The target was a PPOX class F420-dependent oxidoreductase from the Terrabacteria group.

Target sequence: MSEADKSTGETPAARVDPPSSHVDLLERPIFAHLATVRPDGWPLSNPMWFLWEPGEGVIKLTHTTARHTYGNLQREPRVALSMADPEDPYRYLQVRGVVEAVERDPVGAFYQVLQLRYRGHASEVKDRDVRVVLTVRPVAFRAWPRETVPRG

Starting minibinder sequence: MTPYQLLVKLAGGDEKIAREAFKRGVKEFNRISKTEKHNGRPFTYKEMKKVFLEELAKVLAEQ

This is the structural model for those sequences.
């Protein structure tokens, strides 16, 4: 007899990959809206810079240890992300994920990588001592719109 | 693994080497950003990884 504490995604036959139709929304420097759960059960949604790492299949974001989002993730690591095409608000990618790692970044290096990715230049990271890197492992992707059948 | 974590790994865990390579890479990107050809556009993940690894190779060769 064993305590089979299995991950919620253990049942699917295949690893979760982003749909090819929307993988560009992970590769482009657009905002992802991160949804977390507060202590009182209310949702919280924040726009975030992120980095898709296709080799590992994870999404990385940065936060500080003092932000409310960080505290919410310590209590409830299940999160959602939404990335919309800035040129077409009806085209977007939803991610259901789990924060599987929170690692200190005292050099501030990951924030500077995001600065290069989003702003094209990097500057001093004054809050590096409280910076962390969040690693989100996707367990599901949903792409919108789905493949459509032409009308008539 | 973040690009910085990759530099540390490839430097055999030597963070002094990794920090130098990272610093040089950031400096190079900030220089490129100011050129007419680039004019401040965002860098791709592949571009960043390529330059950081090139700077690591230079730092390692100086050891």
């Amino acid at each position: 007899m064993s305590e089979a504490d299995k991950s919620t995604g253990e049942t699917p036959a295949a690893r979760v990959d982003p749909p090819s139709s929307h993988v560009d929304l992970l590769e482009r420097p657009i905002f992802a809206h991160l949804a977390t759960v507060r202590p009182d059960g209310w949702p919280l949604s924040n726009p975030m810079w992120f980095l898709w790492e296709p080799g590992e299949g994870v999404i990385k974001l940065t936060h500080t240890t003092a932000r409310h989002t960080y505290g919410n993730l310590q209590r409830e690591p299940r999160v959602a992300l939404s990335m919309a095409d800035p040129e077409d608000p009806y085209r977007y990618l939803q991610v259901r994920g789990v924060v599987e790692a929170v690692e200190r970044d005292p050099v501030g290096a990951f924030y500077q990588v995001l600065q290069l990715r989003y702003r094209g230049h990097a500057s001093e990271v004054k809050d590096r001592d409280v910076r962390v890197v969040l690693t989100v492992r996707p367990v599901a992707f949903r792409a919108w719109p789905r493949e459509t059948v032409p009308r008539g | 693994m973040t690009p910085y974590q990759l530099l540390v790994k490839l430097a055999g865990g030597d963070e002094k080497i990794a920090r130098e390579a990272f610093k040089r890479g950031v400096k190079e990107f900030n220089r490129i950003s100011k050129t007419e050809k680039h004019n401040g556009r965002p860098f791709t993940y592949k571009e960043m990884k390529k330059v950081f690894l090139e700077e690591l190779a230079k730092v390692l060769a100086e050891q």

All structures and effects on binding described here were computed by a model, not measured.

## Variant 1: N30F

The predicted binding outcome for N30F, with the starting design as the incumbent, was a large loss. In the binder's second helix, N30 had rested against target H121 and hydrogen-bonded to the backbone of target A122. With phenylalanine there, the complex could not be modelled reliably, so no new contacts could be read. A phenyl ring is bulkier than an amide and cannot make that hydrogen bond, and either difference may have mattered beside this target loop. The starting design was kept.

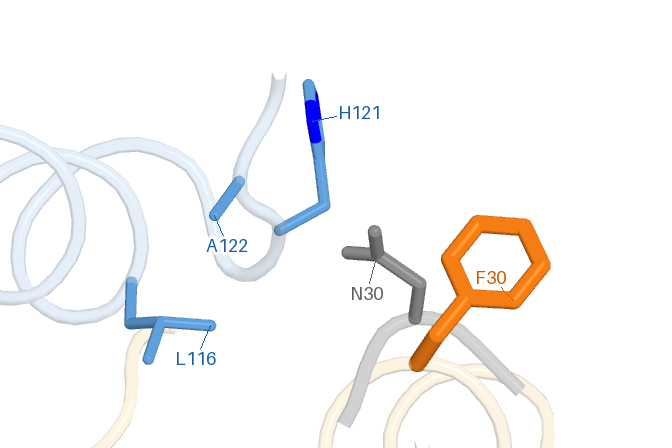
N30F near target L116, H121 and A122, with the old side chain in gray, the new one in orange and the target's residues in blue. Throughout, dashed lines are the polar contacts of just the one model drawn; some don't hold up in repeat predictions, and the text doesn't count them.

## Variant 2: M1Y and Y4V

Together, M1Y and Y4V probably left the binder holding the target far less tightly. The binder's first residue hydrogen-bonded to target E53 and E56 through its backbone, and tyrosine did so just as methionine had. In the first helix, Y4 had covered target V107 and A109, whereas the shorter valine reached only A109. Elsewhere, binder Q5 switched its hydrogen bond from target E103 to K60, and binder F52 met target L116. Less coverage of a nonpolar patch was a plausible cause, though neither change was tested alone. Both were dropped.

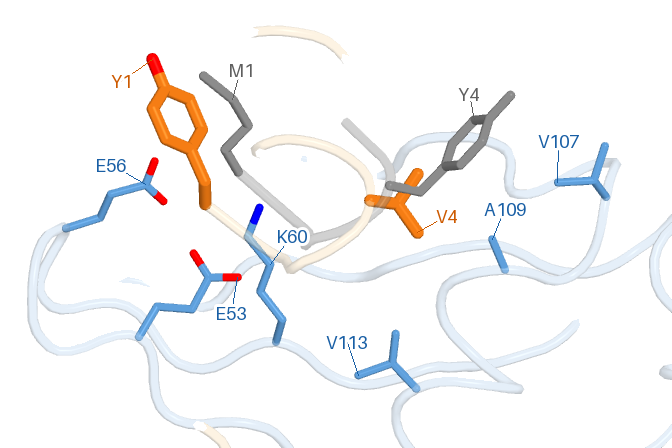
M1Y and Y4V, shown with target E53, E56, K60, V107, A109 and V113.

## Variant 3: Y4H and Q5F

The variant carrying Y4H and Q5F was compared with the incumbent, and its predicted binding was much worse. Histidine at binder position 4, like valine before it, kept target A109 but lost V107. Next door, Q5 had hydrogen-bonded to target E103, while phenylalanine only grazed that residue. A nonpolar ring has little to offer a carboxylate, so the loss could have come from either position, and neither change was kept.

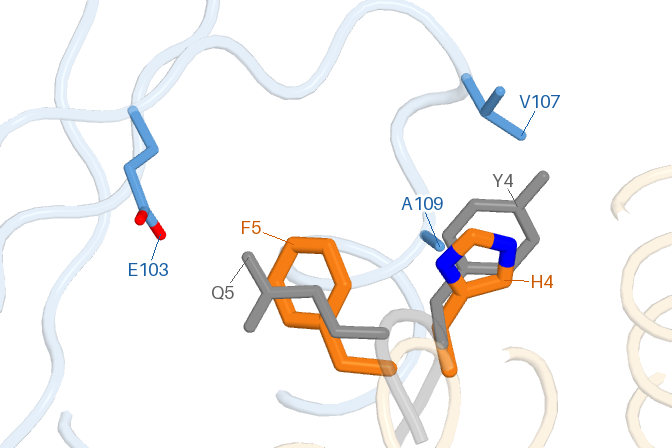
Y4H and Q5F beside target E103, V107 and A109.

## Variant 4: F29L

For F29L, the computed result against the incumbent was a gain in binding. Position 29, in the binder's second helix, lay against L116 on a target helix both before and after the change, so the contacts did not explain the improvement. Leucine preserves the hydrophobic character with less bulk and suits helices well, which may have allowed a more comfortable fit. This variant became the incumbent.

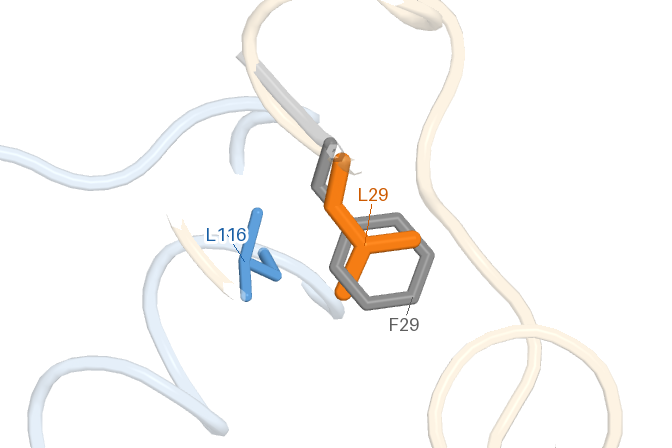
F29L next to target L116.

## Variant 5: Q5H and P42T

Q5H with P42T was expected to weaken the binder's hold on the target. Histidine at position 5 gave up the hydrogen bond to target E103 and scarcely reached it. P42, in the loop between the binder's second and third helices, had leaned on target P29 and Y118; threonine instead met R117, Y118 and R119. Binder M48 also lost touch with target R117. Either the missing hydrogen bond or the altered seating of the loop could have been responsible. The incumbent stayed.

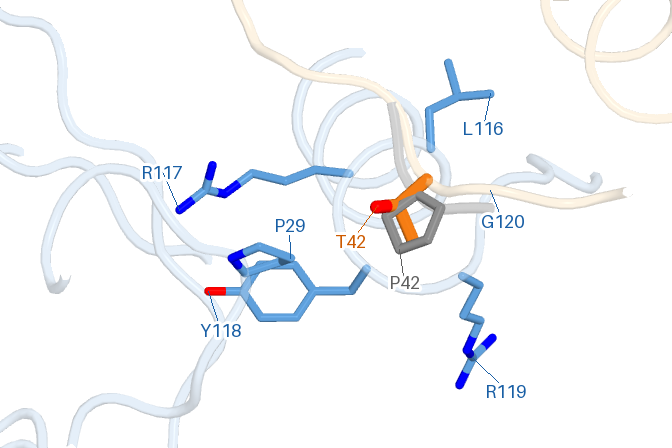
P42T among target P29, L116, R117, Y118, R119 and G120.

## Variant 6: R19Q and Y45R

Set against the incumbent, the variant with R19Q and Y45R was predicted to bind better. In the binder's second helix, glutamine at position 19 touched target V107 just as arginine had. In the third helix, Y45 had rested on target L51. Arginine kept that contact, added P54 and formed a salt bridge with E53. Its long aliphatic stem can lie on nonpolar residues while its charged tip pairs with a carboxylate, which suits this mixed surface.

The gain came even though binder M1 and T2 lost backbone hydrogen bonds to target E53, and M48 lost its contact with target R117. The salt bridge was the most visible explanation, but a contribution from R19Q could not be excluded. Both changes were carried forward.

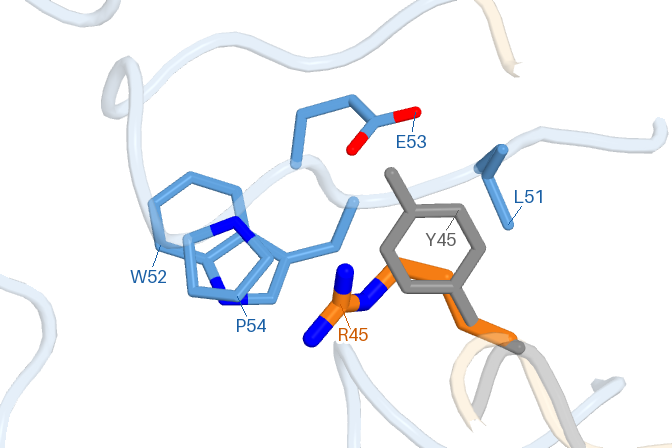
Y45R alongside target L51, W52, E53 and P54.

## Variant 7: Q19I and M48F

The modelled outcome for Q19I and M48F, relative to the new incumbent, was a steep loss of binding. Binder Q19 had touched target V107, and M48, in the third helix, had nestled against target V113 and L116. The variant yielded no trustworthy placement on the target. A rigid ring may not have fitted where flexible methionine did, but the isoleucine could also have been at fault. Neither change was retained.

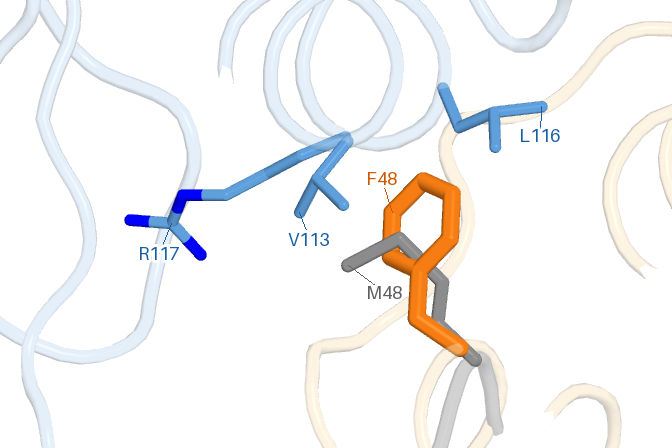
M48F with target V113, L116 and R117, the variant being laid onto the earlier design's pose.

## Variant 8: F22Y and V26M

F22Y and V26M together most likely made the binder's grip much weaker. Both positions lie in its second helix. F22 had sat against A109, Q112 and V113 of the target helix, while V26 only brushed target Q112, L116 and A122. The model again could not place the binder with confidence. Both changes enlarged side chains facing the target, so crowding was possible, but there were no dependable contacts to confirm it. The incumbent was unchanged.

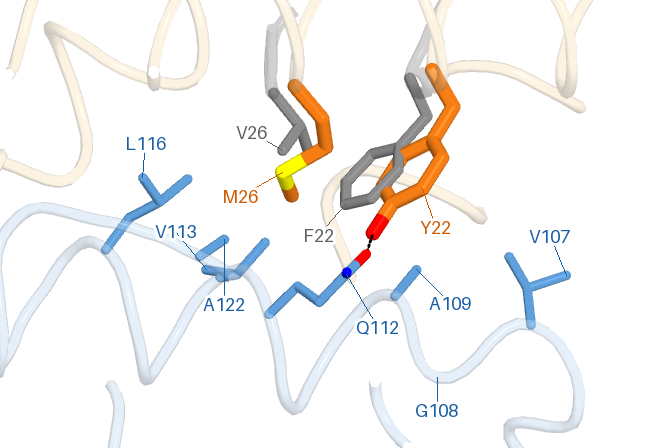
F22Y and V26M near target V107, G108, A109, Q112, V113, L116 and A122.

## Variant 9: F22Y

F22Y was next assessed alone, and its computed binding was far worse than the incumbent's. Tyrosine kept target A109 and Q112, reached V107 and hydrogen-bonded to Q112, but it lost V113. The added hydroxyl may have drawn the ring away from its hydrophobic seat, and the new hydrogen bond evidently did not compensate. F22Y was therefore enough for a large predicted loss without V26M, whose own effect remained unknown. Phenylalanine was kept.

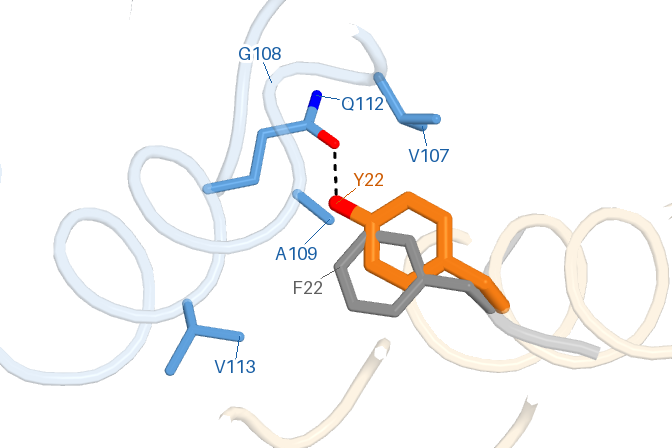
F22Y with target V107, G108, A109, Q112 and V113.

## Variant 10: P42V

Compared with the incumbent, P42V gave a predicted loss in binding. The binder's loop residue left target P29, kept Y118 and picked up R117, R119 and G120, much as threonine had. Valine and threonine both branch at the beta carbon, which restricts the backbone and puts bulk close to it. That shape may have suited the loop poorly, however much of the target it touched. The change was discarded.

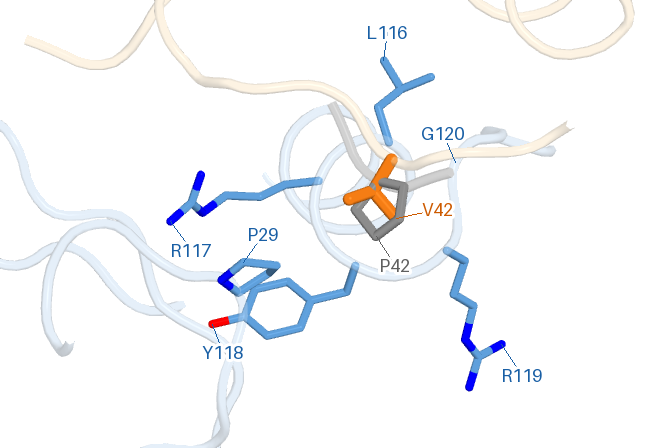
P42V amid target P29, L116, R117, Y118, R119 and G120.

## Variant 11: N30Y and F43I

In all likelihood, N30Y with F43I left the binder attached far less firmly. Binder N30 had contacted target H121 and bonded to the backbone of A122. F43, in the binder's loop, had lain against target L116 and G120 and made a backbone-to-backbone hydrogen bond with L116. No reliable arrangement of the complex emerged. This echoed N30F and suggested that position 30 tolerated aromatic rings poorly, although F43I may have contributed. Both changes were set aside.

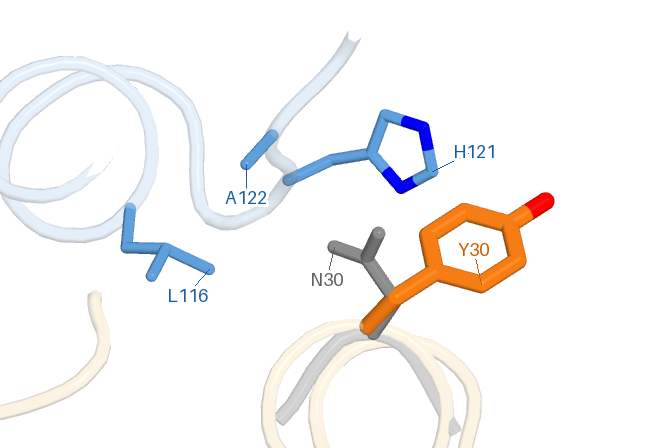
N30Y with target L116, H121 and A122, the variant being laid onto the earlier design's pose.

## Variant 12: P3F and P42G

When the variant with P3F and P42G was weighed against the incumbent, its modelled binding came out better. In the binder's first helix, P3 had touched target L51 and V113, while phenylalanine touched only V113. At position 42, glycine gave up proline's contacts with target P29 and Y118 and merely skimmed L116, R117 and G120. Binder T2 also lost target K60.

The contacts alone did not account for a gain. The ring may have covered V113 more fully, or glycine, flexible and without a side chain, may have let the loop settle in a way that valine and threonine could not. The two effects were not separated, and both changes entered the incumbent.

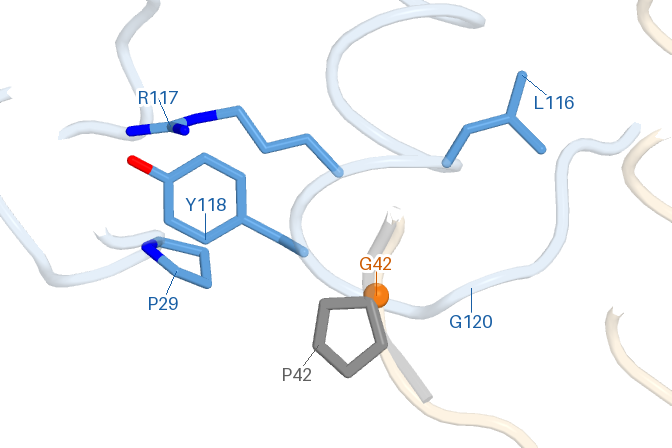
P42G near target P29, L116, R117, Y118 and G120.

## Variant 13: F22I

The predicted result of F22I, against that incumbent, was a large drop in binding. Of phenylalanine's partners on the target, A109, Q112 and V113, isoleucine kept only A109. Other contacts shifted too: binder F3 lost target V113, and T2 lost target F110 and V133. New contacts from binder T2 to target K60 and from binder V26 to target Q112 did not make up for this. Hydrophobicity alone seemed insufficient at position 22, where the ring's reach and flat shape may have helped seat the first helix as well. F22 stayed.

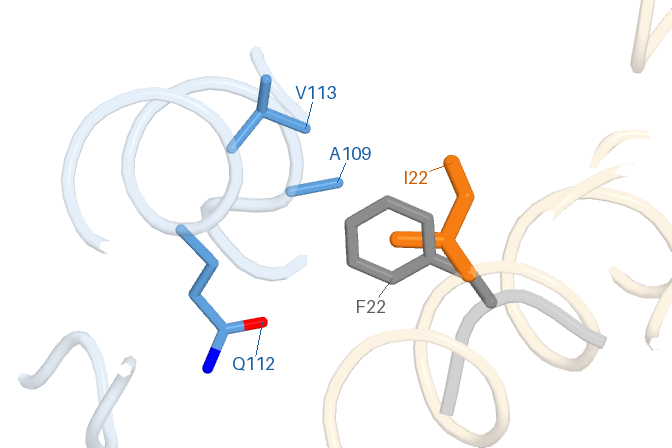
F22I facing target A109, Q112 and V113.

## Variant 14: F22R and F43Y

F22R combined with F43Y probably loosened binding. Arginine at binder position 22 lay against target V107 and A109 and hydrogen-bonded to Q112, but it missed V113, as tyrosine and isoleucine had. At binder position 43, tyrosine preserved the contacts with target L116 and G120, including the backbone hydrogen bond. This made F22R the likelier cause, though the pairing left that unproven. Neither change was adopted.

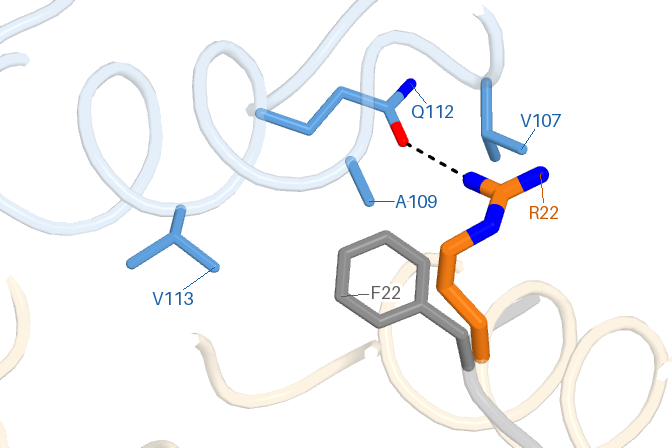
F22R with target V107, A109, Q112 and V113.

## Variant 15: L29I and F43I

The variant with L29I and F43I was judged much worse than the incumbent in predicted binding. Isoleucine at binder position 29 still met target L116. At position 43, however, it lost the backbone hydrogen bond to L116 and the contact with G120, and only grazed L116 and R117. Binder M48 also came away from target L116, while S33 gained a contact with target G120.

Since tyrosine had preserved the backbone bond, an aromatic side chain at 43 may have helped hold the loop in position to make it. Isoleucine's poorer fit to a helix at 29 could also have played a part. The incumbent stood.

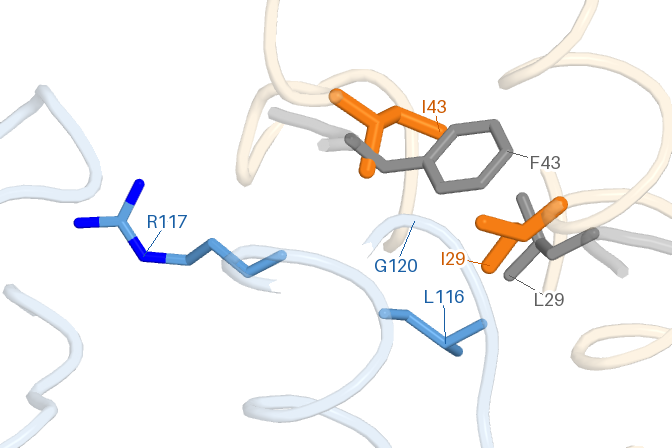
F43I and L29I around target L116, R117 and G120.

## Variant 16: F3L and R45Y

For F3L and R45Y, the computed binding outcome against the incumbent was a loss. Leucine at binder position 3 still touched target V113. Tyrosine at position 45 lay against target L51 and E53, but lost P54 and could not form the salt bridge. Binder T2 regained target K60. The result agreed with the earlier gain on introducing R45, though on both occasions a second change came along. Both changes were rejected.

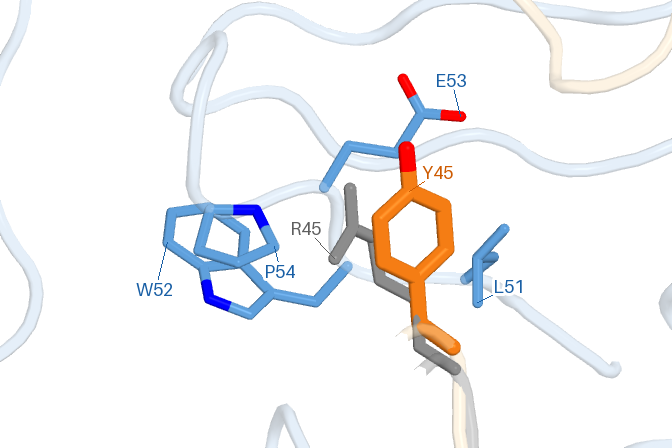
R45Y beside target L51, W52, E53 and P54.

## The final design

The best design overall was variant 12, which carried P3F, R19Q, F29L, P42G and Y45R. It was predicted to bind far better than the starting design, and its interface was modelled with confidence.

Final sequence: MTFYQLLVKLAGGDEKIAQEAFKRGVKELNRISKTEKHNGRGFTRKEMKKVFLEELAKVLAEQ

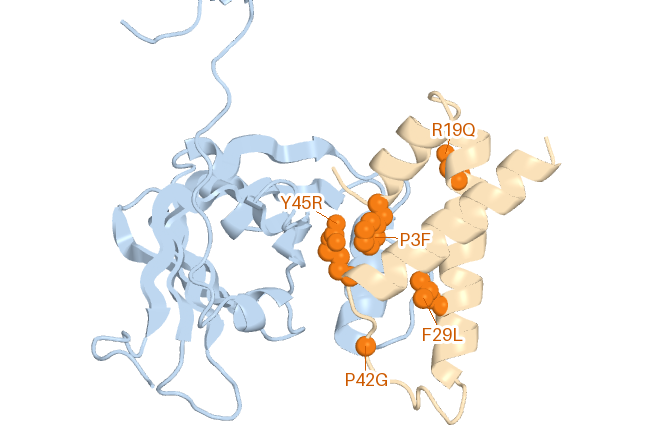
The whole final complex, with the target in pale blue, the binder in pale orange and the side chains that differ from the start as orange spheres.

## What this target wants from a binder

The predictions favored hydrophobic coverage of the target helix bearing A109, V113 and L116. Phenylalanine at binder position 22 had the clearest support, since every replacement that could be modelled lost V113 and belonged to a weaker predicted binder. Leucine was preferred to phenylalanine at 29, against L116. With less certainty, because their changes came in pairs, the predictions favored F3 on V113, a Y4 large enough to span V107 and A109, and flexible M48 against V113 and L116.

Around that core, they favored polar groups matched to specific partners: binder N30 with target H121 and the A122 backbone, and binder R45 with target E53. Binder S33 also bonded to the backbone of target G120, but was never varied. In the binder's loop, the preferred arrangement was glycine at 42 followed by an aromatic residue at 43, with its backbone bonded to target L116.

The predictions argued against aromatic rings at 30, beta-branched residues at 42 and probably 43, and trading the nonpolar fit of F22 for a hydrogen bond to target Q112.